# Side-chain replacements in a minibinder against an enterococcal pyruvyl transferase

The binder covers a surface of helices, loops and a bit of strand on a polysaccharide pyruvyl transferase family protein from *Enterococcus faecium*. It is 66 residues long and faces this surface with its second and third helices.

Target sequence: MGSLSKKPDNIDENYILSFFLTNPPKDTVDVLDKVAKDLKIGVLTLDASWEYFQDITPNHFVYLISHARMIYTDSFHCTVFSLLFGKPVVVFDRFDSEKMNSRLSTLLNKVNKAHFWVGKKADEAMIRAIASEPEYDIDKLMVSERECVKAYLKEYLQ

Starting binder: GPKMTPEEAFEEAKYLAEKIKEEAKSEEEALRFLEKMYQYFYKKTGDKKFAFKLFILAMKIVEDNQ

All structures and binding effects here are computed, not measured. Each mutant is compared with the parent, meaning the best design so far. Replacements are always in the binder, and target residues are identified as such.

## Phe52→Ala + Met59→Ala

What follows when two large side chains on helix 3 become alanine? The pair is predicted to be harmful. In the parent, Phe52 rests against target Leu46, Asp47 and Pro58, while Met59 covers target Phe19 and Leu21. The mutant has no reliable placement, plausibly because alanine leaves these largely nonpolar patches uncovered.

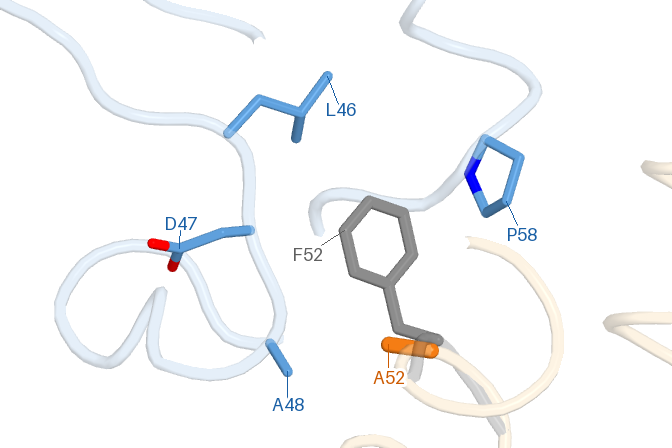
Phe52→Ala overlaid on the parent's pose, with the old side chain gray, the new one orange, and target Leu46, Asp47, Ala48 and Pro58 blue. Dashes in these pictures mark polar contacts in a single prediction; the text goes by what most predictions agree on, which may be fewer bonds.

## Ala30→Tyr + Phe55→Met + Ile56→Asp

How does the binder take a new ring, a flexible chain and an acid? This mutant is predicted to be harmful, and its position is uncertain. Ala30 only grazes target His77, Phe55 meets target Pro58, and Ile56 lies on target Phe19 and Leu21. Putting a charge against that greasy pair is one likely cost.

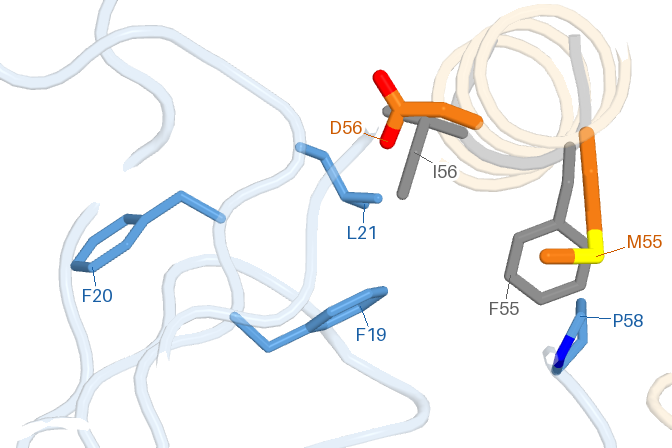
Ile56→Asp and Phe55→Met on the parent's pose, near target Phe19, Leu21 and Pro58.

## Glu27→Arg + Met59→Ala

What does a charge reversal on helix 2 do alongside a shortened residue 59? The predicted effect is harmful. Glu27 hydrogen-bonds to target His77 and forms a salt bridge with target Arg103, which an arginine could repel. No dependable pose emerges, and losing Met59 could equally be responsible.

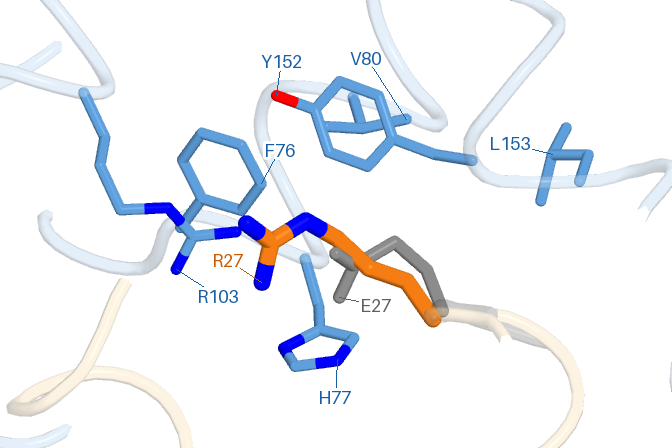
Glu27→Arg on the parent's pose, near target Phe76, His77 and Arg103.

## Tyr38→Leu + Lys53→Leu + Phe55→Trp

How do two leucines and a larger ring fare? Together they are predicted to be harmful. The parent's Tyr38 and Phe55 flank target Pro58, and Lys53 touches target Ala48. Rings pack well against proline, so reshaping both may spoil the fit, though the mutant yields no trustworthy structure to check.

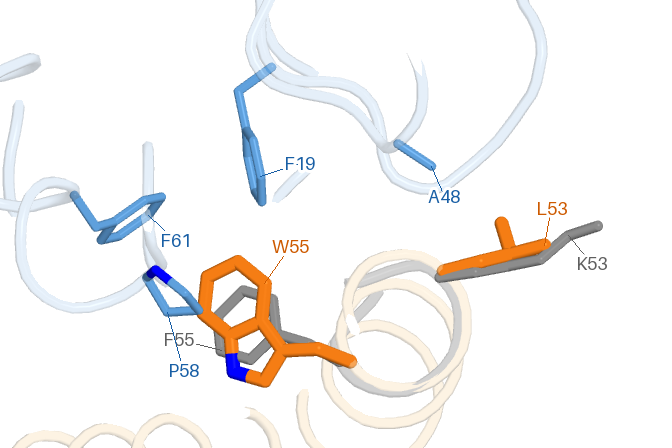
Lys53→Leu and Phe55→Trp on the parent's pose, near target Phe19, Ala48, Pro58 and Phe61.

## Glu28→Ile + Phe52→Leu + Met59→Asn

What if positions 52 and 59 take mid-sized residues while 28 loses its charge? The set is predicted to be harmful, with no settled binding mode. Glu28 hardly reaches the target, and leucine keeps position 52 hydrophobic. Suspicion falls on the polar asparagine facing target Phe19 and Leu21, especially as every mutant lacking Met59 fares worse.

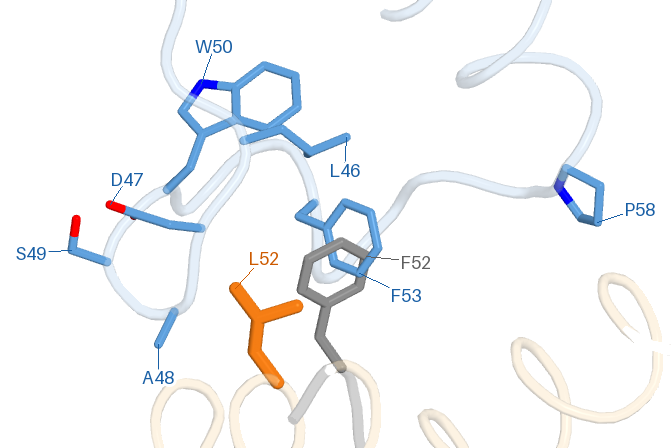
Phe52→Leu beside target Leu46, Asp47 and Pro58.

## Ala30→Gly + Tyr38→Glu + Gln66→Tyr

What comes of changing helix 2 and the tail together? The replacements are predicted to be harmful, and the docking becomes doubtful. Glycine can loosen a helix, glutamate lacks the ring that Tyr38 lays on target Thr57 and Pro58, and the hydrogen bond from Gln66 to target Arg103 is at risk. Any of these could contribute.

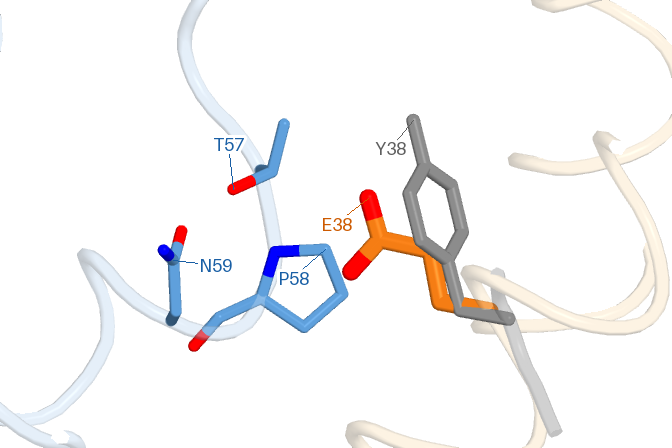
Tyr38→Glu on the parent's pose, near target Thr57, Pro58 and Asn59.

## Glu27→Asp + Lys49→Glu

How does the binder respond to a shorter acid and a flipped charge? This pair is predicted to be harmful. Aspartate may fall short of target His77 and Arg103, while Lys49, which brushes target Ala48 and Glu51, becomes an acid near another acid. Without a credible pose, both explanations are tentative.

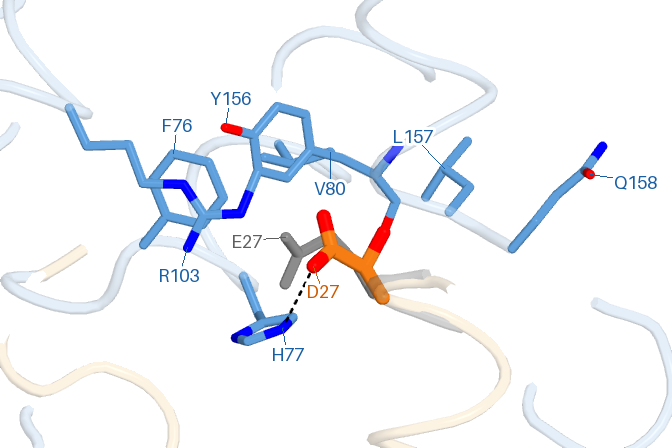
Glu27→Asp near target Phe76, His77, Val80 and Arg103.

## Glu27→Pro + Phe52→Val + Asp64→Asn

What happens when two acids and a ring are replaced? The combination is predicted to be helpful and becomes the parent. Pro27 sits on target Val80, a nonpolar contact in place of the links to target His77 and Arg103. Val52 retains only target Asp47, and Asn64 gives up the salt bridge to target Arg94. Elsewhere, Gln39 gains a hydrogen bond to target Asn59, and Phe55 reaches target Phe19. With so much lost, the contacts do not readily explain the gain.

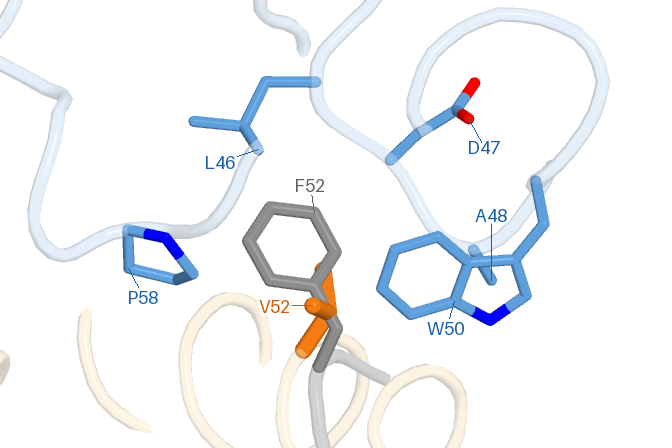
Phe52→Val beside target Leu46, Asp47, Trp50 and Pro58.

## Glu28→Arg + Glu35→Gly + Lys49→Ser

Where do an arginine and two small residues leave the design? They are predicted to be very harmful. In the parent, Glu28, Glu35 and Lys49 lean on target Leu4, Asn59 and Trp50, respectively. The mutant cannot be placed with confidence, perhaps because the shorter residues lose packing and glycine weakens helix 2.

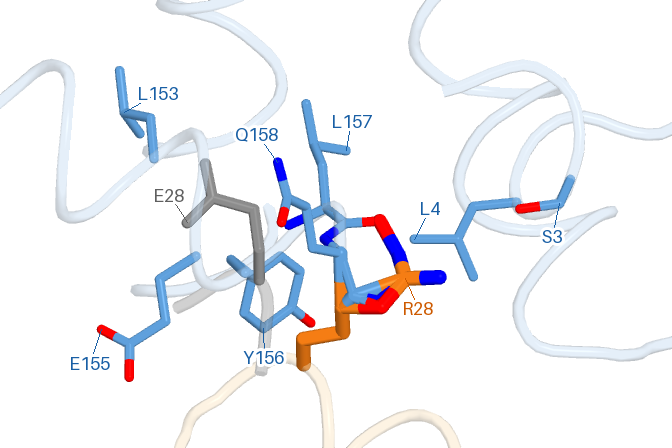
Glu28→Arg near target Leu4, Glu155 and Tyr156.

## Ala30→Ser + Ile56→Phe

What do an added hydroxyl and an added ring bring? The prediction is that they are helpful, and both are carried forward. Ser30 hydrogen-bonds to target His77, which alanine only skims. Phe56 keeps isoleucine's contacts with target Leu21 and Asp47 and spreads onto target Phe19, Leu46, Ala48 and Trp50. These gains apparently outweigh packing lost at Lys49, Phe55 and Glu63.

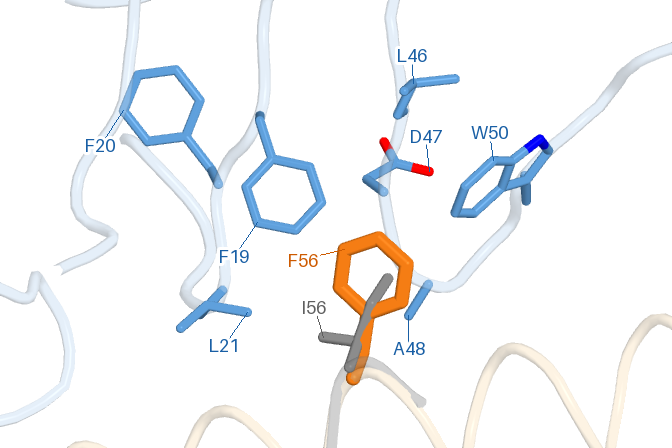
Ile56→Phe among target Phe19, Leu21, Leu46, Asp47, Ala48 and Trp50.

## Pro27→Glu + Leu31→Phe + Phe56→Ile

How does a ring at 31 fare with two starting residues restored? This mutant is predicted to be strongly harmful and has no convincing pose. The reversions remove Pro27 from target Val80 and Tyr152 and take away the broad coverage of Phe56. That could mask any effect of enlarging Leu31, which lies against target Leu4, Phe61 and Phe81.

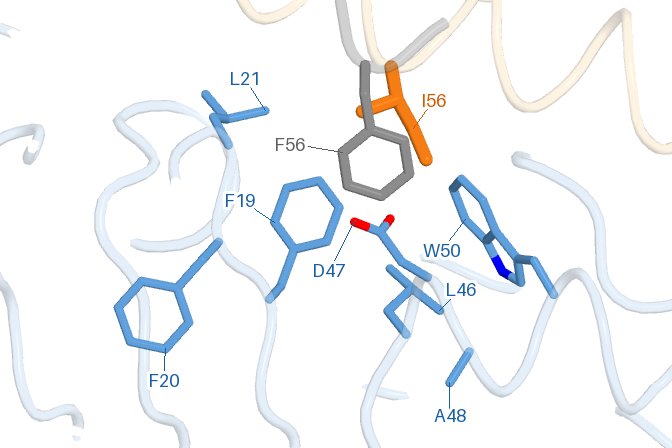
Phe56→Ile near target Phe19, Leu21, Leu46 and Trp50.

## Glu28→Met + Leu31→Phe + Tyr38→His

What results from three replacements along helix 2? They are predicted to be helpful, giving a new parent. Position 28 moves from target Tyr156 to target Phe81, Cys148 and Val149, a nonpolar patch suited to methionine. Phe31 keeps target Phe61 and Phe81 and adds target Pro58, Val62, His77 and Tyr152. His38 stays on target Pro58, and Glu35 gains a hydrogen bond to target Tyr152. Fuller hydrophobic packing probably helps, although Phe56 loses some contacts and no replacement is tested alone.

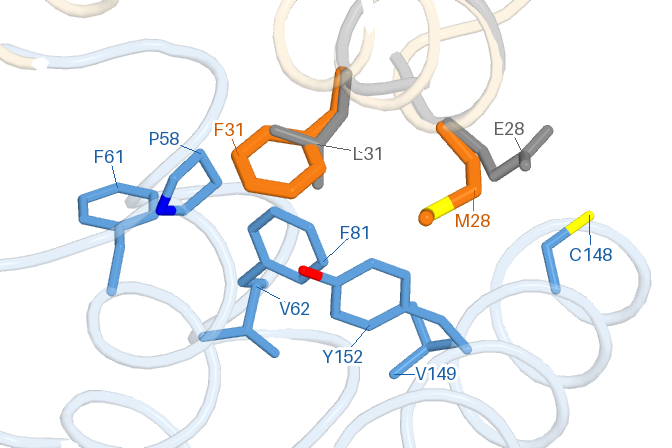
Leu31→Phe and Glu28→Met, with the old binder overlaid on the new pose, near target Phe61, Phe81, Cys148, Val149 and Tyr152.

## Pro27→Lys + Phe31→Tyr + Lys60→Leu

What is the effect of gaining one lysine, losing another and adding a hydroxyl? It is predicted to be severely harmful, leaving the pose unresolved. Lysine brings charge to the site of Pro27 on target Phe76 and Val80, and tyrosine brings polarity to the aromatic surroundings of Phe31. Leucine cannot make the salt bridge that joins Lys60 to target Asp96.

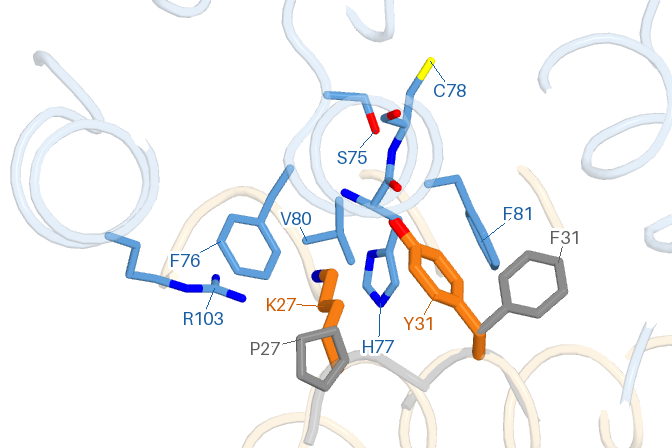
Phe31→Tyr and Pro27→Lys on the parent's pose, near target Phe76, His77, Val80 and Phe81.

## Phe50→Leu + Lys53→Glu + Val62→Tyr

How does helix 3 handle a smaller hydrophobe, a charge reversal and a new ring? The trio is predicted to be helpful and is kept. Position 50 has no lasting target contact before or after. Position 53 shifts from target Trp50 to target Phe53, and Tyr62 settles on target His77, which valine scarcely reaches, as Ser30 and Glu63 lose packing there. Lys48 and Val52 now meet target Gln54, and Lys49 meets target Phe53, suggesting a better seating of this end of the helix.

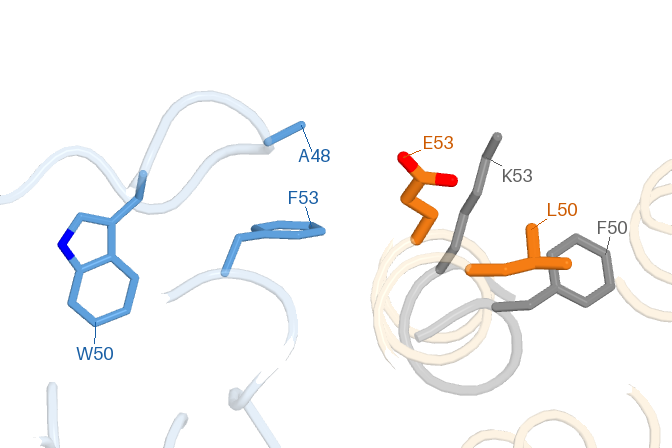
Lys53→Glu and Phe50→Leu near target Ala48, Trp50 and Phe53.

## Phe56→Leu + Glu63→Phe + Asn64→Asp

What if a ring leaves position 56, another appears at 63, and 64 becomes acidic? The changes are predicted to be highly harmful, and no firm pose is found. The parent's Glu63 hydrogen-bonds to target Ser75, His77 and the backbone of target Phe76 and His77, and pairs with target Arg94. Phenylalanine can do none of this. Leucine may also underfill the site of Phe56, now among target Phe19, Phe53, Ile56 and Phe61. Asp64 could in principle still bond to target Arg94, as Asn64 does.

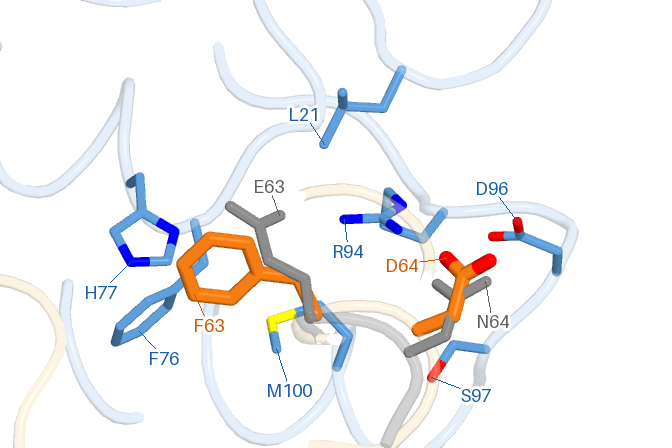
Glu63→Phe and Asn64→Asp on the parent's pose, near target Phe76, His77, Arg94 and Asp96.

## Phe31→Tyr + Phe56→Ile

What happens when both phenylalanines change? The pair is predicted to be very harmful. Tyr31 hydrogen-bonds to the backbone of target Pro58 but loses target Tyr152, while Met28 slips off target Cys148, Val149 and Tyr152. Ile56 makes only glancing contacts where phenylalanine packs closely. The new bond, along with small gains at Glu63 and Gln66, seemingly cannot repay the lost packing.

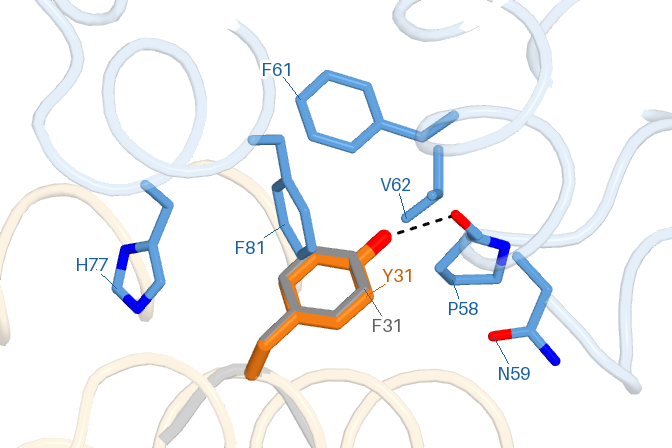
Phe31→Tyr, with the old binder overlaid on the new pose, near target Pro58, Phe61, Val62, His77 and Phe81.

## What the target favors

The best design is the parent produced by Phe50→Leu + Lys53→Glu + Val62→Tyr. It is predicted to bind far better than the starting binder, with a confidently modelled interface.

Final binder: GPKMTPEEAFEEAKYLAEKIKEEAKSPMESFRFLEKMHQYFYKKTGDKKLAVELFFLAMKIYENNQ

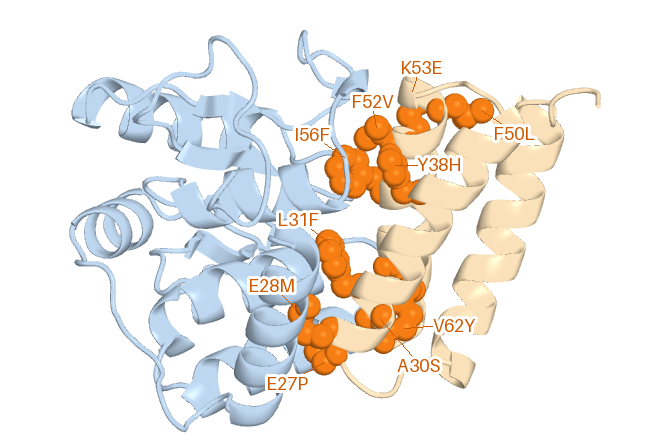
The final complex, with the target pale blue, the binder pale orange, and side chains that differ from the start as orange spheres.

Because replacements come in groups, preferences at single positions are inferences. The predictions favor a hydrophobic center, with phenylalanine at binder position 31 against target Phe61, Phe81 and Tyr152, and at 56 against target Phe19, Phe53 and Phe61. Around these, Met59 covers target Phe19 and Leu21, Met28 reaches target Cys148 and Val149, and Pro27 meets target Phe76 and Val80. Rings at 38 and 55 flank target Pro58.

At the polar edge, they favor Glu63 bonded to target Ser75, His77 and Arg94, with Ser30 and Tyr62 also at target His77. Lys60 pairs with target Asp96, and Glu35 bonds to target Tyr152.

They disfavor mutants that put a charge in place of Pro27, tyrosine at 31, a small or polar residue at 59, or a hydrophobe at 60 or 63, as well as those that trade Phe56 for a smaller side chain.